The helical site considered here on the regulatory protein TetR poses a mixed chemical problem. A binder must cover a long stretch of aliphatic and aromatic side chains while accommodating the charged and polar groups scattered among them. The starting design is a 63-residue minibinder with two helices joined by a short loop.

Target sequence: MKTGYKKVSGRTNNRPLTERKLIDAVGAVIRKMGYKGLSARNIAREADVTTSLIFKYFDTLDQLIEIYIREKDYWMSSKTKMSDMLEKIRKKTGLIEMLVFALEKQFDYFYQEEEMQQLILWEITEKCSLMDDIGSGRENLADDFFKQTDPYFEGSEVNFKAVAALLVSGIYYLVLHARSNKSTQCGIDIHSEADRAEIIRTVRQILKWTFDAAKTKRQTG

Starting binder sequence: SAEKRRELILLLGNYDALVYGELIAGIKALNANGSDSDLEDAKSDFDRGLDEHRAKVRAVLAR

Structure prediction before any mutation:
Amino acid sequence: MKTGYKKVSGRTNNRPLTERKLIDAVGAVIRKMGYKGLSARNIAREADVTTSLIFKYFDTLDQLIEIYIREKDYWMSSKTKMSDMLEKIRKKTGLIEMLVFALEKQFDYFYQEEEMQQLILWEITEKCSLMDDIGSGRENLADDFFKQTDPYFEGSEVNFKAVAALLVSGIYYLVLHARSNKSTQCGIDIHSEADRAEIIRTVRQILKWTFDAAKTKRQTG
Amino acid sequence: SAEKRRELILLLGNYDALVYGELIAGIKALNANGSDSDLEDAKSDFDRGLDEHRAKVRAVLAR
């Protein structure tokens, strides 16, 4: 099953062969270099293809590895390591899914509810002690949330708080902009259901890139 | 009105608690080796909480 990746438009008659070579290369890299050798570069070299094809056909390295693991019986001596790897991929995928779910619901709610839009506008334009208290409370809750996500980025160059701040702020501004303006924002018209869906698809992609970047830096230096 | 505005601001705080509460609960379920059904339960709890929040906002606006 091709769970979690999208078919890229273009030629399809060579794709199944290349996908097969990439999946088989995962196993070969593990046998040659162990689990520490799993990287897009090593897998692409083993499959004799360019690294970009991994992301074109499978979206992420983790999704390719997941397909390999699901296809093969676990090896007797490596079964615990493969089970641990699958569990880490599941937890990361589930976390991204929860984040996208929350951001999508927030986007839809604030887009549809004018009074929630007004609240965000008041927060950025007016001095109000009650709103200051709410904002401080939000930051305390956010701190507790980031304590749960920080381990995923330990030792990496990724600042997940900065990523989250940009995503939340971007969604808020898109909604506030569309409230009062007829013009698009960077060509995006969020009154279009298709354009709102594209914003959410992009949020998901940014989060995938973010978590992938954390994995690449971890334990390789 | 000023009273409605104050009530809506307090409801924004409740919204924040719903979002982070459900996100943290979902992450904890994932970390406890929870199943895909535990993640779907967290999403369902979020949806139910959001529906309740929307109803409270509309009740304030209707008064």
């Amino acid at each position: 099953m091709k769970t979690g990746y999208k078919k890229v438009s273009g030629r399809t008659n060579n794709r199944p062969l290349t996908e097969r070579k990439l999946i088989d290369a995962v196993g070969a890299v593990i046998r040659k270099m162990g689990y520490k050798g799993l990287s897009a570069r090593n897998i692409a070299r083993e499959a004799d293809v360019t690294t970009s094809l991994i992301f074109k056909y499978f979206d992420t390295l983790d999704q390719l590895i997941e397909i390999y693991i699901r296809e093969k019986d676990y090896w007797m001596s490596s079964k615990t390591k493969m089970s641990d790897m699958l569990e880490k991929i599941r937890k990361k995928t589930g976390l991204i899914e929860m984040l996208v779910f929350a951001l999508e619901k927030q986007f839809d709610y604030f887009y549809q509810e004018e009074e929630m839009q007004q609240l965000i506008l008041w927060e950025i334009t007016e001095k109000c002690s009650l709103m200051d208290d709410i904002g401080s409370g939000r930051e305390n809750l956010a701190d507790d949330f980031f304590k749960q996500t920080d381990p995923y980025f330990e030792g990496s160059e990724v600042n997940f708080k900065a990523v989250a701040a940009l995503l939340v702020s971007g969604i808020y501004y898109l909604v506030l902009h569309a409230r009062s303006n007829k013009s698009t924002q960077c060509g995006i018209d969020i009154h279009s259901e298709a354009d709102r869906a594209e914003i959410i698809r992009t949020v998901r992609q940014i989060l995938k890139w973010t978590f992938d970047a954390a994995k690449t830096k971890r334990q390789t230096g | 009105s000023a009273e409605k505005r104050r009530e809506l601001i307090l409801l924004l705080g409740n919204y924040d608690a719903l979002v982070y509460g459900e996100l943290i609960a979902g992450i904890k379920a994932l970390n406890a080796n929870g199943s895909d059904s535990d993640l779907e339960d967290a999403k369902s709890d979020f949806d139910r909480g959001l529906d309740e929040h929307r109803a409270k906002v509309r009740a304030v606006l209707a008064r």

All structures, and every verdict on whether a mutation helps, harms or preserves binding, are computed rather than measured. Each round is compared with the parent sequence, meaning the best design up to that point.

## Round 1: L50V

Predicted binding after L50V is worse than that of the parent sequence. On binder helix 2, L50 rests against target Y109, whereas the shorter valine makes no stable contact. The lost reach probably explains the decline, and leucine stays.

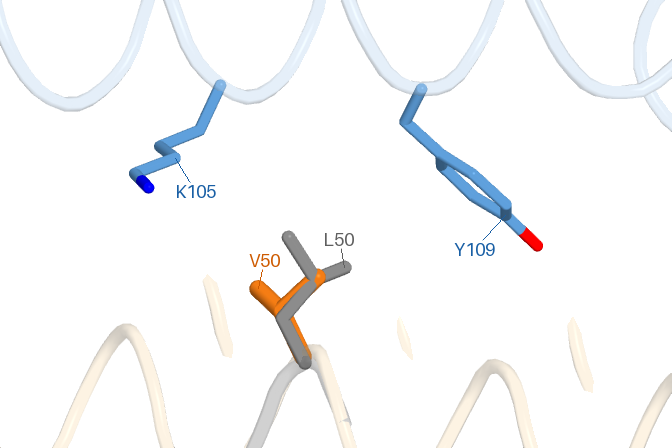
L50V beside target K105 and Y109, with the old side chain in gray, the new one in orange and target residues in blue. The close-ups each come from a single predicted structure, whose polar contacts are dashed; a bond that most other predictions lack is treated as absent in the text.

## Round 2: Y20V and N31D

Together, Y20V and N31D give a binder predicted to be looser than the parent sequence. On helix 1, Y20 spans target L141, A142 and F145, of which valine reaches only L141. Binder N31 grazes target K91, Q148 and Y152, while aspartate has no lasting partner. Reduced nonpolar coverage is a plausible cause, although the mutations are not separated. Neither is kept.

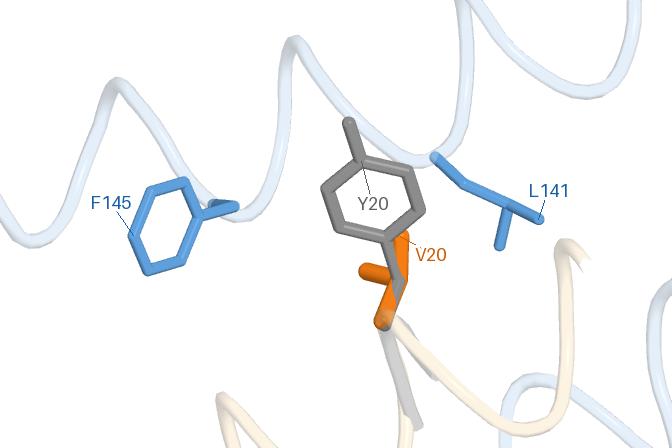
Y20V near target L141 and F145, with the old binder overlaid on the new pose.

## Round 3: R5M and Y20V

Combining R5M with Y20V greatly weakens predicted binding. Methionine, early in helix 1, preserves the contact of R5 with target W122 but cannot form its salt bridge to E126. Valine again loses target A142 and F145. The steeper decline than in round 2 suggests that the salt bridge matters, though R5M is not tested alone. Both are discarded.

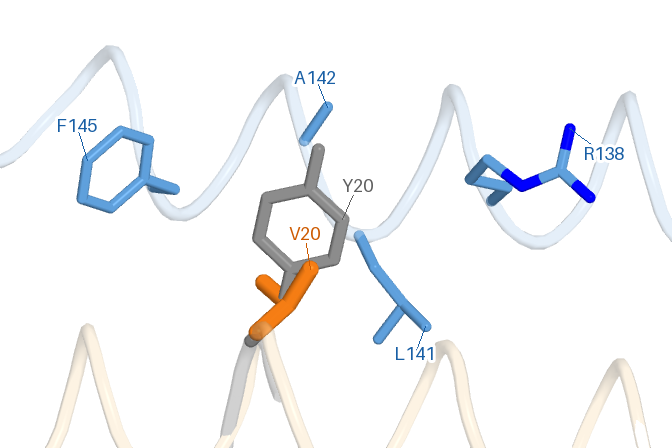
Y20V with target R138, L141, A142 and F145.

## Round 4: L23Y

Modelled binding after L23Y moves sharply downward relative to the parent sequence. L23, on helix 1, sits among target M98, A102 and F145. Tyrosine keeps these neighbors and adds L99, while binder I24 loses target D144. A large ring with a polar hydroxyl may fit poorly in this nonpolar recess despite the added contact, and leucine is retained.

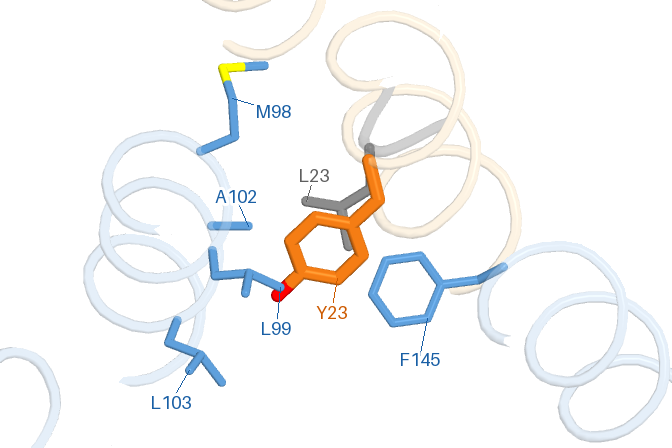
L23Y among target M98, L99, A102, L103 and F145.

## Round 5: L12F and H53N

In the variant with L12F and H53N, the predicted hold on the target is essentially unchanged. On helix 1, phenylalanine keeps target L119 and M131 and exchanges I134 for F110. On helix 2, asparagine preserves the hydrogen bond of H53 to target Y109 but gives up the ring's packing against Y109 and M116. The mutations may each be neutral or may offset one another, and neither is carried forward.

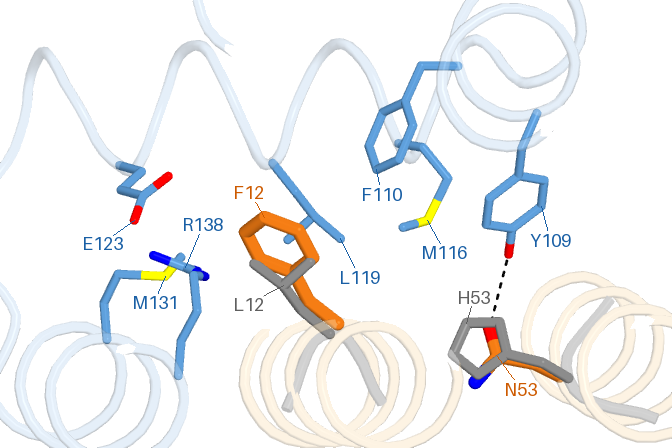
L12F and H53N with target Y109, F110, M116, L119, E123, M131 and R138.

## Round 6: Y20M

Computed binding after Y20M is worse than that of the parent sequence. Methionine touches target L141, A142 and F145 just as tyrosine does, so the identity of its partners does not explain the result. A broad, rigid ring may cover this patch better than a flexible chain. Contacts also shift elsewhere, with binder L12 trading target L119 and I134 for M116. Tyrosine stays.

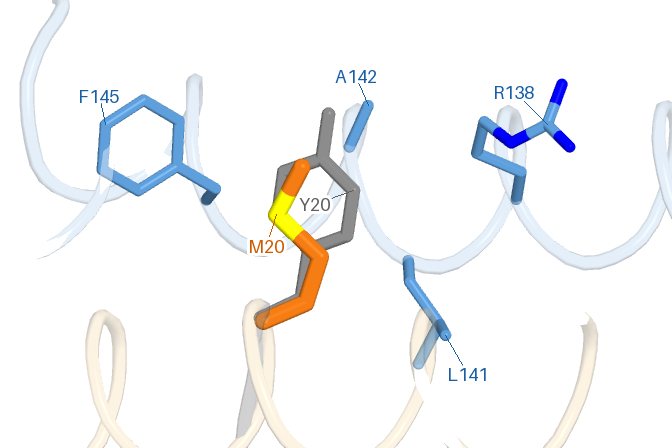
Y20M with target R138, L141, A142 and F145.

## Round 7: D36N

D36N yields a binder expected to be about as tight as the parent sequence. D36, at the start of helix 2, only brushes target R90, and asparagine makes no persistent contact. The charge appears to contribute little in this background, and the parent sequence stands.

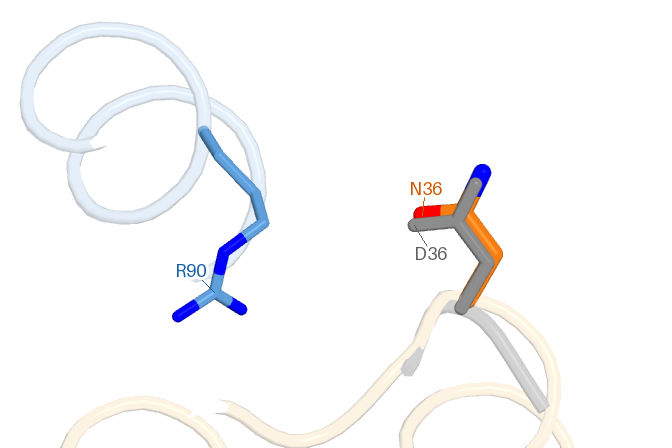
D36N near target R90.

## Round 8: L8V and Y20I

Introducing L8V and Y20I into helix 1 greatly weakens predicted binding. Binder V8 still meets target L119, but I20 keeps only L141, losing A142 and F145. This agrees with a preference for a ring at position 20, although both new residues are beta-branched and could also make the helix less stable. Their effects cannot be separated, and both are dropped.

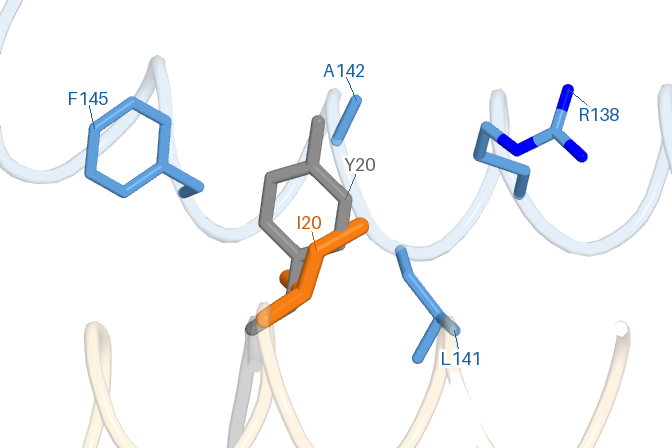
Y20I with target R138, L141, A142 and F145.

## Round 9: N31H and D38V

Modelled binding after N31H and D38V moves upward relative to the parent sequence. Where N31 only skims the target near the end of helix 1, histidine forms a hydrogen bond to target Y152 and a backbone hydrogen bond with K91. Position 38, on helix 2, has no stable target contact before or after. The new bonds make H31 the likelier contributor, but an indirect effect of V38 is not excluded. Both mutations enter the parent sequence.

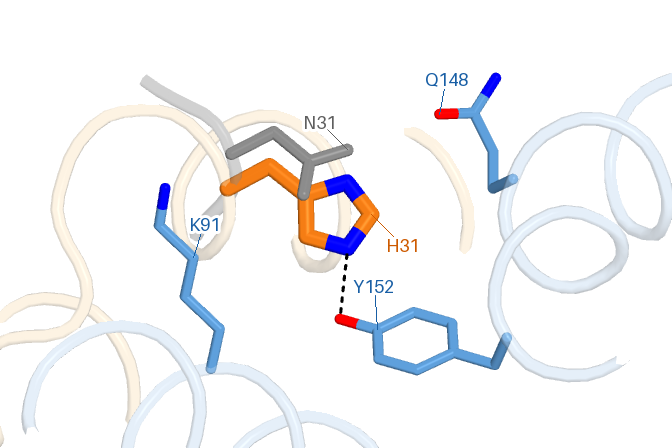
N31H with target K91, Q148 and Y152.

## Round 10: L12F

In the L12F variant, the binder's computed hold on the target is about the same. Phenylalanine retains target L119 and M131 and replaces I134 with M116. Consistent with round 5, this nonpolar patch seems to accept either side chain without rewarding extra bulk. Leucine remains.

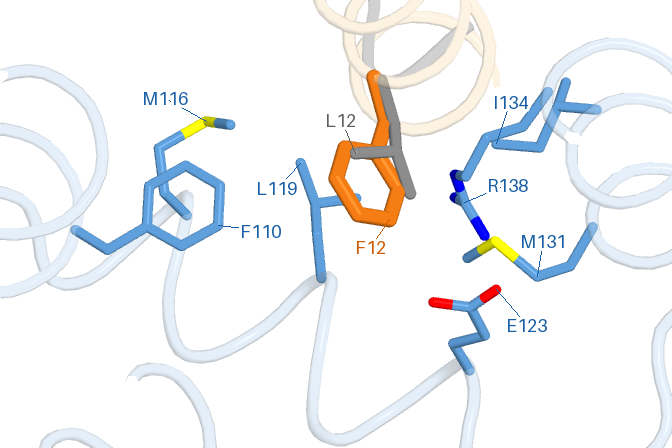
L12F with target F110, M116, L119, E123, M131, I134 and R138.

## Round 11: H31R

Predicted binding after H31R is worse than that of the parent sequence. Arginine keeps the backbone hydrogen bond with target K91 and bonds to the side chain and backbone of Q148, but loses Y152. The compact histidine and its bond to Y152 may be worth more than bonds that require immobilizing a long side chain. H31 is kept.

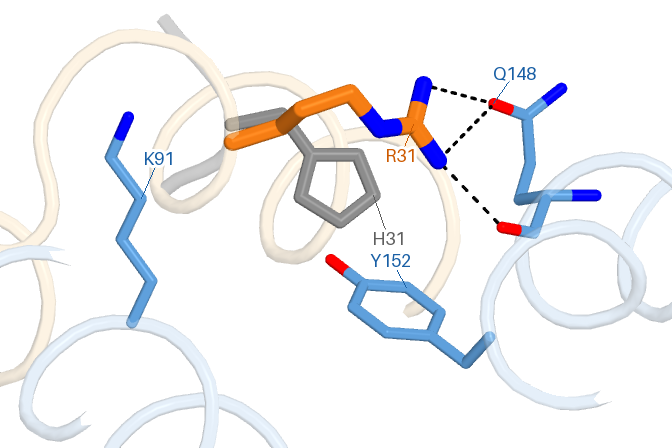
H31R with target K91, Q148 and Y152.

## Round 12: L61A

L61A produces a binder predicted to be tighter than the parent sequence. Near the end of helix 2, both leucine and alanine lie against target E115, and binder V57 now reaches that glutamate too. A small, helix-favoring residue may let this end settle more comfortably beside a charged group. A61 is carried forward.

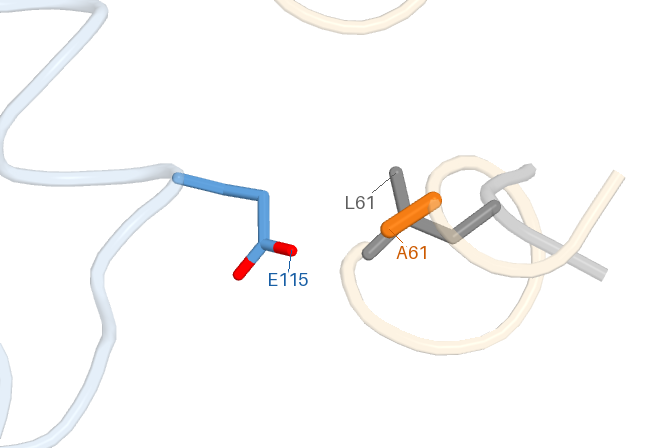
L61A beside target E115.

## Round 13: L39Y

L39Y greatly weakens the binder's predicted grip on the target. L39, early in helix 2, touches target E97 and M98, while tyrosine retains only M98. Contacts shift elsewhere as well: binder H31 loses its backbone bond with target K91, and binder F46 loses target A102. The larger ring may disturb how both helices are seated. Leucine stays.

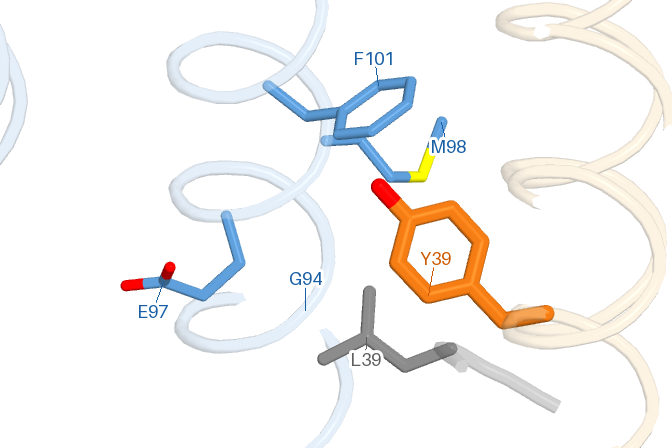
L39Y with target G94, E97, M98 and F101.

## Round 14: G34A

Modelled binding after G34A moves neither up nor down to any clear degree. The loop glycine lightly touches target E87 and R90, and alanine makes a backbone hydrogen bond with R90, an interaction that needs no side chain. Packing gained at binder L8 and L30 may be balanced by losses at L39 and L50. The mutation is not adopted.

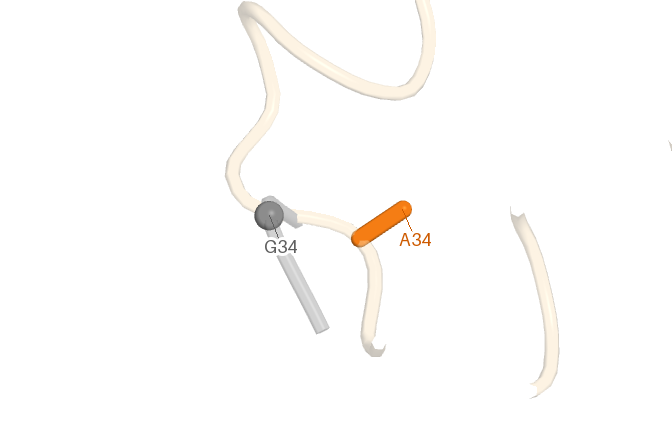
G34A with the old binder overlaid on the new pose and no target residue near enough to draw.

## Round 15: A42F

In the A42F variant, the predicted hold on the target is stronger. On helix 2, A42 reaches only target M98, whereas phenylalanine also meets F101. The ring probably fills available space and buries more nonpolar surface. Binder D36 also gains a salt bridge to target R90, and binder L30 gains contact with target K91 and L95. F42 joins the parent sequence.

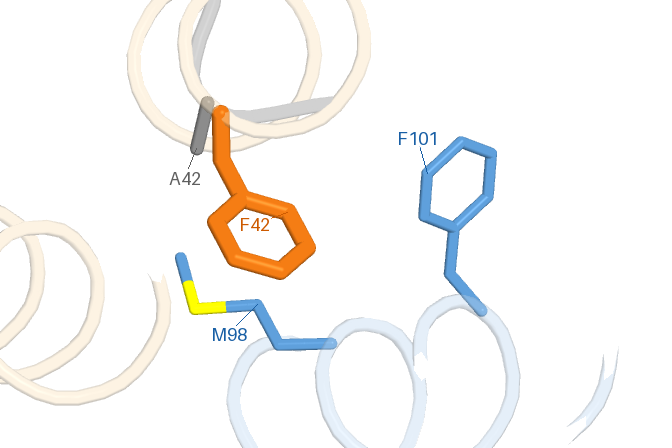
A42F with target M98 and F101.

## Round 16: Y15F

Computed binding after Y15F is on par with that of the parent sequence. On helix 1, either ring lies against target Y109, F110 and M116, and phenylalanine also touches Q106. The hydroxyl therefore appears dispensable, but removing it brings no clear benefit and Y15 remains.

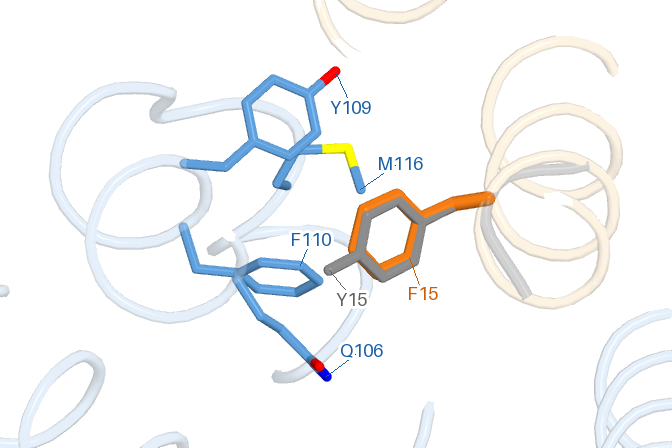
Y15F with target Q106, Y109, F110 and M116.

## Round 17: G13W and R54F

With G13W and R54F, the binder is predicted to be looser than the parent sequence. On helix 1, tryptophan covers target I134 and G137, where glycine only grazes I134. On helix 2, phenylalanine keeps target Y109 and E113 as neighbors and adds M116, but loses the arginine's salt bridge to E113 and backbone hydrogen bond with Y109. Binder Y15 also loses target Y109 and F110. Either mutation could be responsible, and neither is kept.

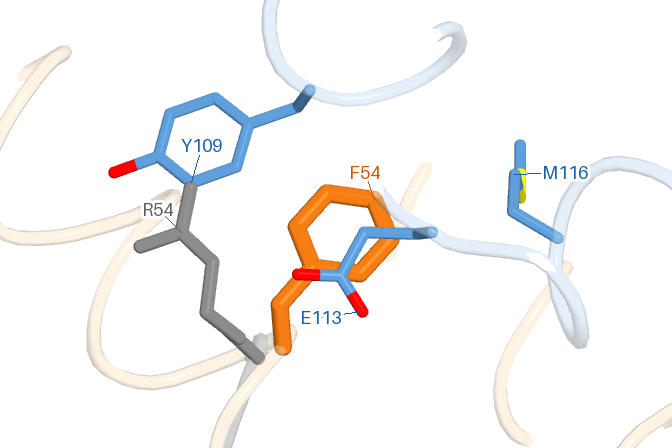
R54F with target Y109, E113 and M116.

## The final design and what the target favors

The best design carries N31H, D38V, A42F and L61A. It is predicted to bind far better than the starting design, and its interface is modelled with confidence.

Final binder sequence: SAEKRRELILLLGNYDALVYGELIAGIKALHANGSDSVLEDFKSDFDRGLDEHRAKVRAVAAR

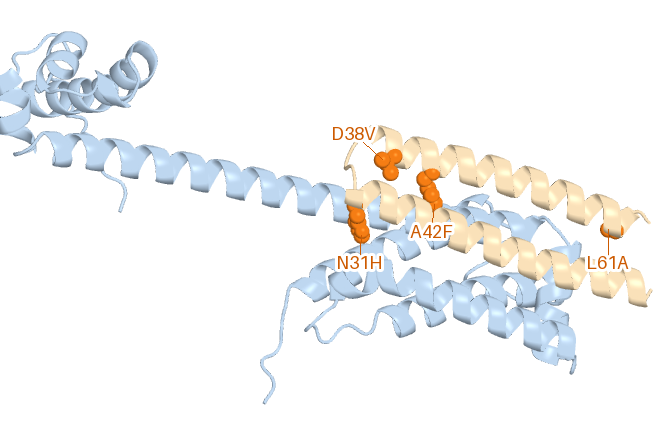
The final complex, with the target in pale blue, the binder in pale orange and side chains that differ from the start as orange spheres.

The predictions favor a nonpolar binder face whose side chains are sized to their surroundings. They prefer tyrosine at position 20 over target L141, A142 and F145, and phenylalanine at 42 against target M98 and F101. Leucine suits binder positions 23 and 39 beside target M98, and position 50 beside target Y109. Binder position 12 accepts leucine or phenylalanine, and 15 accepts tyrosine or phenylalanine.

Around this face, the predictions favor histidine at 31 within reach of target Y152 and a small residue at 61 beside target E115. Arginines at binder positions 5 and 54, paired with target E126 and E113, appear worth keeping, though that evidence comes from double mutations. The changes to avoid, by these predictions, are an aliphatic residue at 20, tyrosine at 23 or 39, valine at 50 and arginine at 31.